Student: How does a nanobody grip a mostly helical surface where greasy leucines and a tryptophan lie among charges of both signs? It has to cover the first without stranding the second. The target is a PIN domain ribonuclease of the VapC toxin family, from an unclassified Bacteroidota bacterium.

Target: MTYGFDTGFFYRLLDNPDAEAHVREIWAEVLHGTATGVLSFLVCFELYRHGLRGSLPREQTETLVADLPKACRVTPVSSLARCERTARLAHGNGLSMADAFILEAALDHRAERIYTTDADMQRYEGDDLEIVLL

Starting nanobody: QVQLQESGGGLVQAGGSLRLSCAASGSIDSNYVLGWYRQAPGKQRELVAVIVDGRTYYADSVKGRFTISRDNAKNTVYLQMDSLRPEDTAVYYCNAINLFNISPHYWGQGTQVTVSS

Structure prediction before any mutation:
Amino acid sequence: MTYGFDTGFFYRLLDNPDAEAHVREIWAEVLHGTATGVLSFLVCFELYRHGLRGSLPREQTETLVADLPKACRVTPVSSLARCERTARLAHGNGLSMADAFILEAALDHRAERIYTTDADMQRYEGDDLEIVLL
Amino acid sequence: QVQLQESGGGLVQAGGSLRLSCAASGSIDSNYVLGWYRQAPGKQRELVAVIVDGRTYYADSVKGRFTISRDNAKNTVYLQMDSLRPEDTAVYYCNAINLFNISPHYWGQGTQVTVSS
């Protein structure tokens, strides 16, 4: 199984992990290799900003984000073709720039699901992956 | 630092049971995902069972026969192995991964389980 993740998934993991048993279980699947994690580099950017702003524990957040490439496929914007696909996804589904990059990264890696805390992601209605609202 | 020590392996007849224990030293808390792996001769190490927050995952080959559990007071994780088969013969390893600092993987030395037909 291949899972896409947004920033909100990791925010819940880092902010109040004891209250987030479902999030911890999903993350454990990735850590043991029973699932593959995919995320946009924008997720890493947003998590670093949360740490710097103090809304998440800075040292723990920075440690996790630095290690994300070892556990996940962290996808940069690597071509104009991918940039155009992302723009079309944002426009066609009414998504923010960040949500569209997360969606494009998941689609490019043929993820079966995106785990998100953002109901706006459910505006994507394609049959090729499931949006799982946490 | 985390150190893991397995015990409880041995020789058992097919259909028998064993209980493996993994004692952890150092700081193990709820932020660690604990699991059991095994490696048969000439094969790659494979996941057997995982426990996080009291929730469990099992490889299909052991589902319904093996049970993982954790005693937080003793910092010990267990693998109850029932209805053992010759193909369960392997070295069994305890593993720990921190949810937030995932680079260090902690492994025990392993305990041999041999299932005779």
């Amino acid at each position: 199984m291949t899972y896409g993740f947004d920033t909100g998934f990791f925010y819940r993991l880092l902010d109040n992990p004891d209250a987030e048993a479902h999030v911890r279980e999903i993350w454990a699947e990735v850590l043991h290799g029973t699932a593959t994690g995919v995320l946009s580099f924008l997720v890493c950017f947003e998590l670093y900003r949360h740490g710097l702003r103090g809304s998440l524990p800075r040292e723990q957040t920075e440690t996790l984000v630095a290690d994300l490439p070892k556990a996940c496929r962290v996808t940069p914007v690597s071509s104009l073709a991918r940039c155009e696909r992302t723009a079309r996804l944002a426009h066609g589904n009414g998504l923010s720039m960040a949500d569209a990059f997360i969606l494009e990264a998941a689609l490019d890696h043929r993820a079966e699901r995106i785990y998100t805390t953002d109901a706006d992601m459910q505006r994507y209605e394609g049959d090729d992956l499931e949006i799982v609202l946490l | 630092q985390v150190q893991l020590q397995e015990s409880g392996g041995g020789l058992v007849q097919a259909g028998g049971s064993l209980r493996l224990s993994c004692a952890a030293s150092g700081s193990i808390d709820s932020n660690y995902v604990l699991g059991w792996y095994r490696q048969a001769p000439g094969k790659q190490r494979e996941l057997v069972a995982v426990i996080v927050d009291g929730r469990t995952y099992y490889a299909d080959s052991v589902k319904g026969r093996f049970t993982i559990s954790r005693d937080n007071a003793k910092n010990t994780v267990y693998l109850q192995m029932d209805s053992l088969r010759p193909e369960d013969t392997a070295v069994y390893y305890c593993n720990a991964i921190n949810l937030f600092n995932i680079s260090p993987h902690y492994w025990g030395q392993g305990t041999q389980v041999t299932v005779s037909s």

Tutor: Every structure and outcome here is computed, not measured. Numbering runs sequentially along each chain, with no antibody scheme.

The binder's CDR1 and CDR2 meet the target's R24, E25, A28 and H32, with framework residues also surrounding H32. CDR3 reaches across the target's L13, L14, W27 and L31 to D67 and K70. Each variant is compared with the baseline, the best design so far.

Student: What happens with D53S in CDR2, plus L99G and F100D in CDR3?

Tutor: The calculation strongly disfavors this variant and cannot place it reliably. In the baseline, D53 forms a salt bridge with the target's R24, L99 lies against R24 and W27, and F100 covers L13, L14, P17 and Q60. Losing a charge pair, removing a hydrophobic side chain and putting a carboxylate among leucines could each hurt.

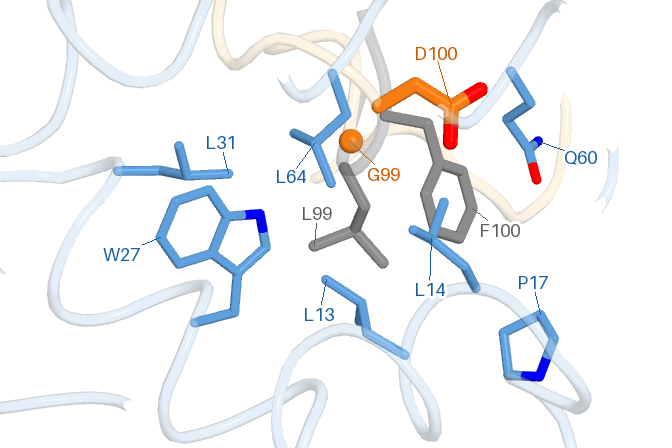
Binder substitutions F100D and L99G are laid onto the earlier pose near L13, L14 and W27, with old side chains gray, new ones orange and target residues blue. These views use one predicted model apiece and draw its polar contacts as dashes; some don't hold up in repeat predictions, and the text doesn't count them.

Student: And R55K in CDR2?

Tutor: The calculation is indifferent, so R55 stays. Lysine still touches the target's E25 but loses arginine's salt bridge, and the binder's I102 loses its backbone hydrogen bond to the target's D67. Neither bond seems decisive.

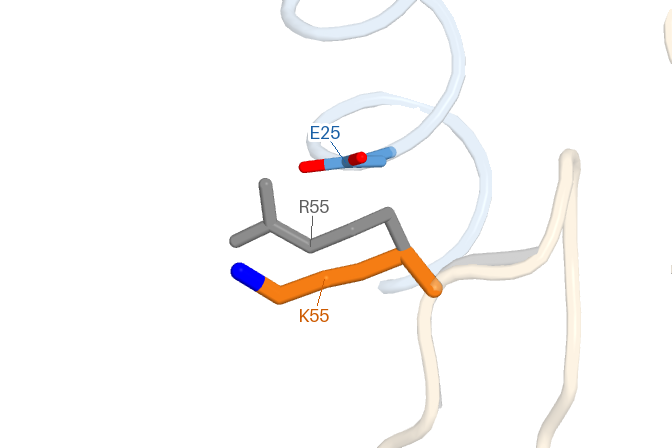
R55K is shown beside the target's E25.

Student: What about S103A in CDR3?

Tutor: It is favored by the calculation, and A103 enters the baseline. Serine hydrogen-bonds to the target's D67 and K70, whereas alanine only grazes them. The neighboring binder residue I102 gives up its backbone bond to D67 but gains contact with the target's W27 and L64. That hydrophobic contact may outweigh polar bonds for which water competes.

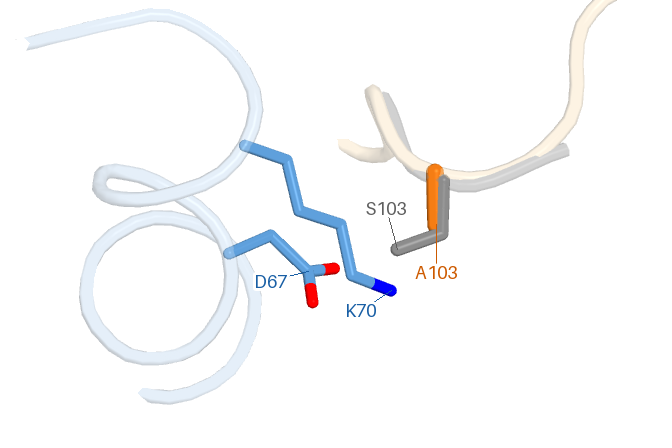
S103A is shown with the target's D67 and K70.

Student: How do S30R in CDR1, Y57F in CDR2 and A103T fare together?

Tutor: They are disfavored. R30 gains a salt bridge to the target's D18 but brings positive charge close to R24. F57 touches the target's E25 and E29, where the baseline's tyrosine has no steady partner. T103 restores hydrogen bonds to D67 and K70, while I102 regains its backbone bond and leaves W27 and L64. Repulsion or lost packing could be responsible.

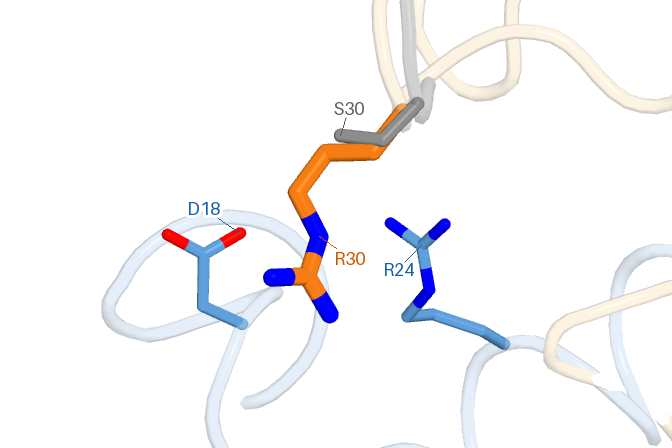
S30R is shown near the target's D18 and R24.

Student: Suppose we combine Y57H with N95S and L99W in CDR3?

Tutor: That set is heavily disfavored. H57 only brushes the target's T34, and S95, like the asparagine it replaces, hardly reaches H32. W99 keeps leucine's contacts and adds A28 and L31, but the binder's N31 loses its hydrogen bond to the target's R24, and D53 its packing there. The bulky ring may unsettle its neighbors, though it is not tested alone.

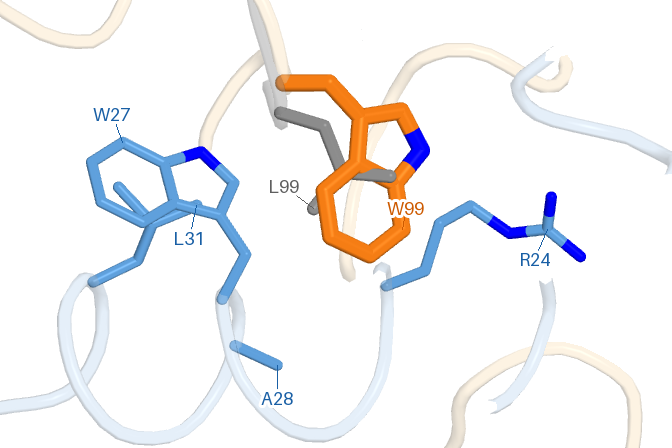
L99W is shown among the target's R24, W27, A28 and L31.

Student: What does I97H in CDR3 do?

Tutor: The calculation disfavors it by a wide margin. Isoleucine rests against the target's L31, while histidine only skims L31 and H32. A flat, polar ring probably covers that leucine poorly, and new contacts elsewhere do not compensate.

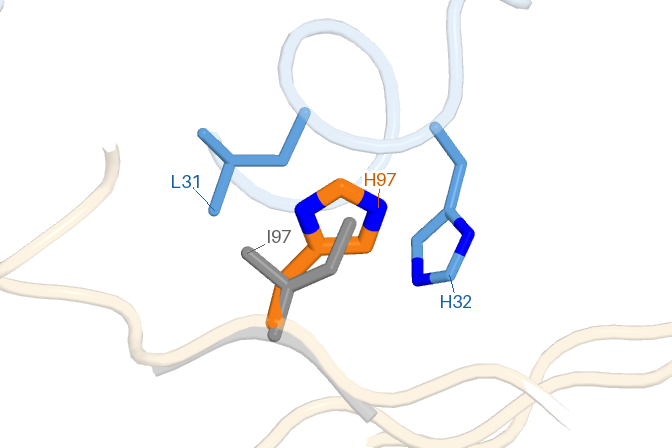
I97H is shown beside the target's L31 and H32.

Student: And D53K with N101K in CDR3?

Tutor: This pair is strongly disfavored, with no trustworthy model of the complex. D53K turns the partner of the target's R24 into a like charge, so repulsion is a reasonable suspicion. N101K also adds charge, at a position that started against the target's T63, and may share the blame.

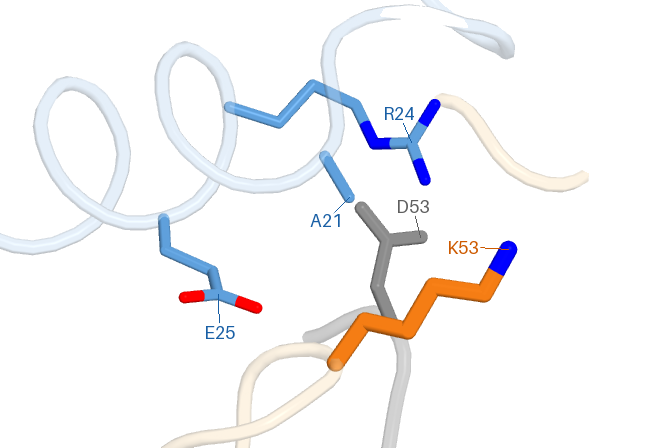
D53K is shown with the target's A21, R24 and E25.

Student: What comes of D53W, Y57L and L99A?

Tutor: They are sharply disfavored. W53 touches the target's R24 without a salt bridge, and L57 scarcely meets E29. A99 keeps the backbone hydrogen bond to W27 but loses leucine's packing against R24 and W27. The binder's S30 and N31 also lose their bonds to R24, suggesting that the arrangement around that arginine has loosened.

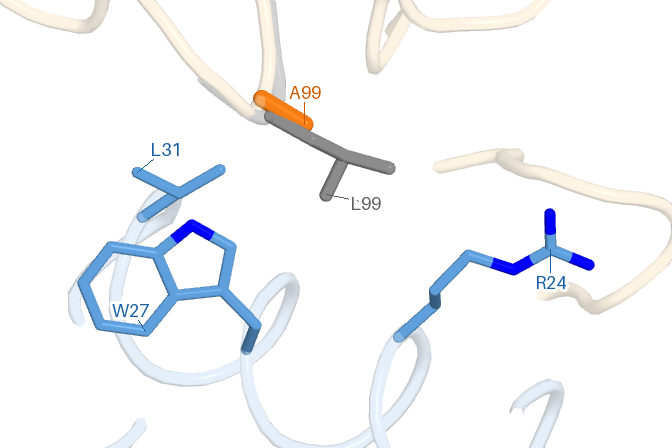
L99A is shown near the target's R24, W27 and L31.

Student: How about L99T and I102Y, both in CDR3?

Tutor: The calculation disfavors them greatly and leaves the binding position uncertain. The baseline's L99 and I102 both touch the target's W27, and I102 also meets L31, L64 and D67. Threonine may be too short and polar for this patch, or tyrosine too large.

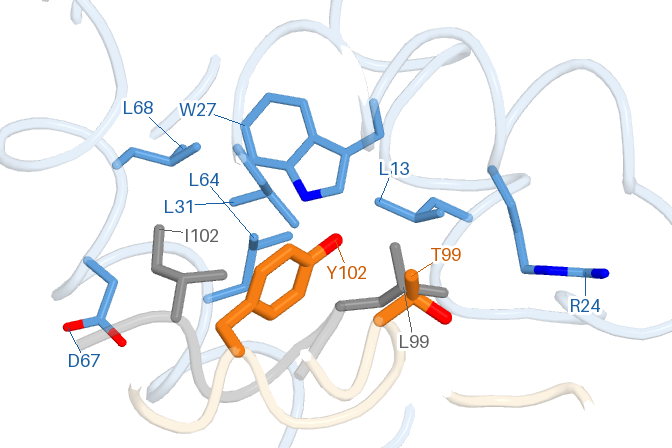
I102Y and L99T are shown around the target's W27, L31, L64 and D67.

Student: What about V33M in CDR1?

Tutor: It is strongly disfavored. Methionine keeps valine's contacts with the target's A28 and H32 and adds L31, so the contacts do not explain the result. Perhaps a compact side chain fits better than a long, flexible one.

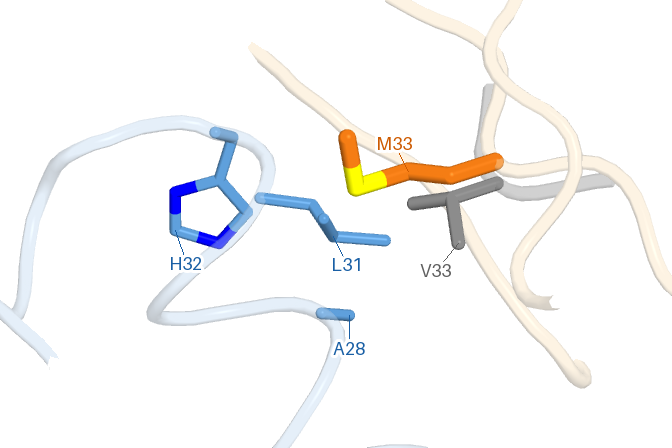
V33M is shown with the target's A28, L31 and H32.

Student: And S30G?

Tutor: It is neither favored nor disfavored, and S30 remains. This position hydrogen-bonds to the target's R24 through its backbone, which glycine does too, so the serine side chain appears to add little.

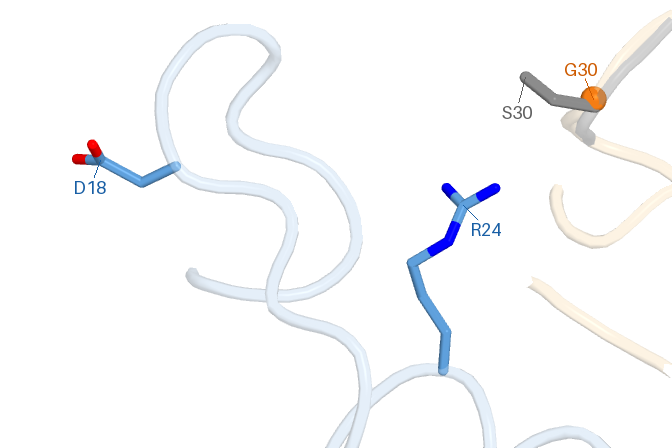
S30G is shown near the target's D18 and R24.

Student: How does I97L compare?

Tutor: The calculation strongly disfavors it. Leucine touches the target's L31 and H32, but elsewhere the binder's I102 trades contact with W27 and L64 for a backbone bond to D67, and D53 loses packing against R24. Since both histidine and leucine fare badly here, isoleucine's branching near the backbone may matter as well as its greasiness.

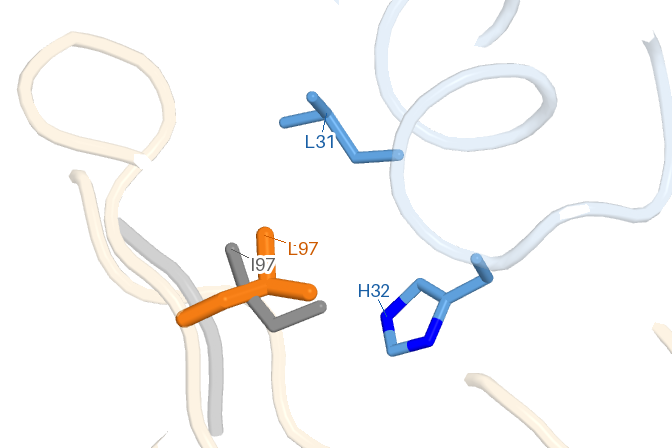
I97L is shown beside the target's L31 and H32.

Student: What happens with Y57H and F100Y?

Tutor: The pair is favored and becomes the baseline. H57 settles against the target's T34. Y100 loses phenylalanine's contact with P17 but keeps L13, L14 and Q60, and adds hydrogen bonds to R24 and the backbone of L13. Tyrosine plausibly suits a greasy patch with polar partners at its rim, although neither substitution is isolated.

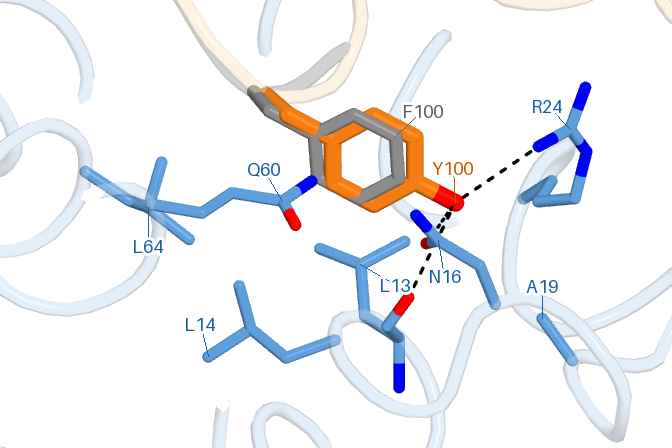
F100Y is shown among the target's L13, L14, R24 and Q60.

Student: And N31D in CDR1, with H57N and A103Y?

Tutor: The calculation favors these, and all three are carried forward. D31 turns a hydrogen bond with the target's R24 into a salt bridge. N57 trades contact with T34 for a hydrogen bond to E25. Y103 lies along D67, K70 and A71 and hydrogen-bonds to the backbone of A71, so this position has room for much more than alanine. The binder's I102 loses W27 but regains its backbone bond to D67. Any of these substitutions could contribute to the gain.

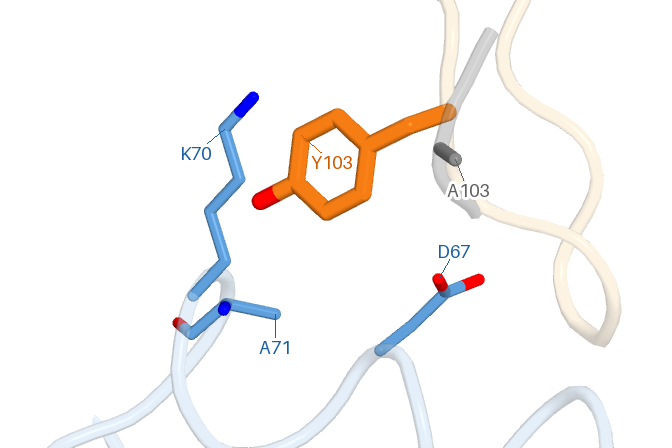
A103Y is shown with the target's D67, K70 and A71.

Student: What about D53Y, I102F and Y103R?

Tutor: They are heavily disfavored, and no dependable complex emerges. Y53 cannot keep the salt bridge to the target's R24, F102 may crowd the space by L31 and L64, and R103 replaces a ring with positive charge near K70. These explanations cannot be separated.

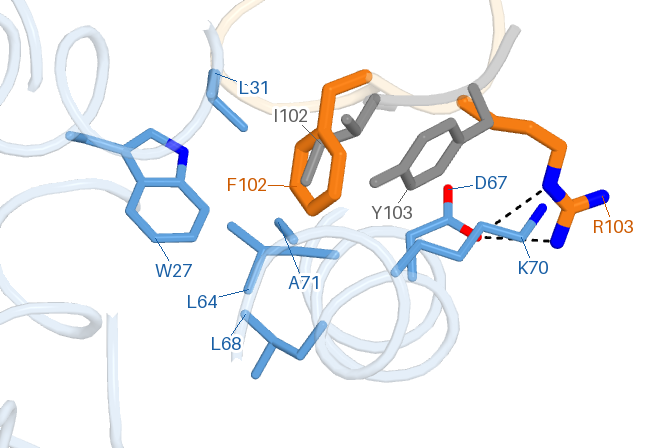
I102F and Y103R are shown near the target's L31, L64, D67 and K70.

Student: Which design is best overall?

Tutor: The one carrying N31D, Y57N, F100Y and S103Y relative to the start. The calculation strongly favors it over the starting nanobody and models its interface with confidence.

Final nanobody: QVQLQESGGGLVQAGGSLRLSCAASGSIDSDYVLGWYRQAPGKQRELVAVIVDGRTNYADSVKGRFTISRDNAKNTVYLQMDSLRPEDTAVYYCNAINLYNIYPHYWGQGTQVTVSS

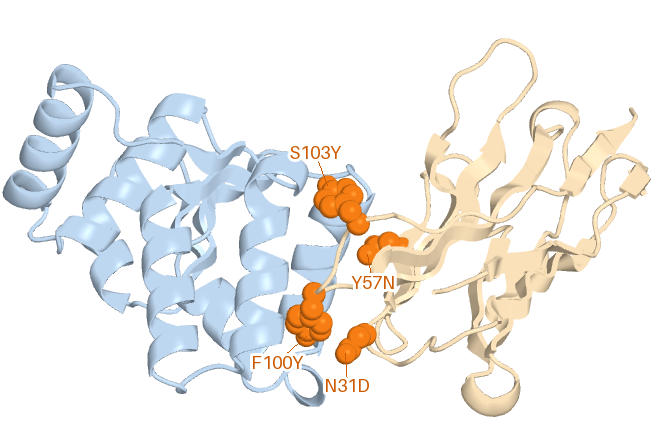
The final complex is shown with the target pale blue, the binder pale orange and side chains that differ from the start as orange spheres.

Student: So what does this target want from a binder?

Tutor: The predictions favor acidic partners for the target's R24, at binder positions 31 and 53, and a closely fitted aliphatic center: V33 against the target's A28 and H32, L99 against W27, and I97 and I102 against L31. The best design adds tyrosines at 100 and 103, combining ring contact with hydrogen bonds to the target's backbone, and a polar N57 facing E25. Binder positions 30 and 55 tolerate glycine and lysine, respectively.

The predictions argue against reshaping V33 or I97, even conservatively. They also caution against replacing D53, L99 or I102, or putting positive charge near the target's R24, though that evidence comes from combined substitutions. Here, extra contacts do not by themselves mean better predicted binding.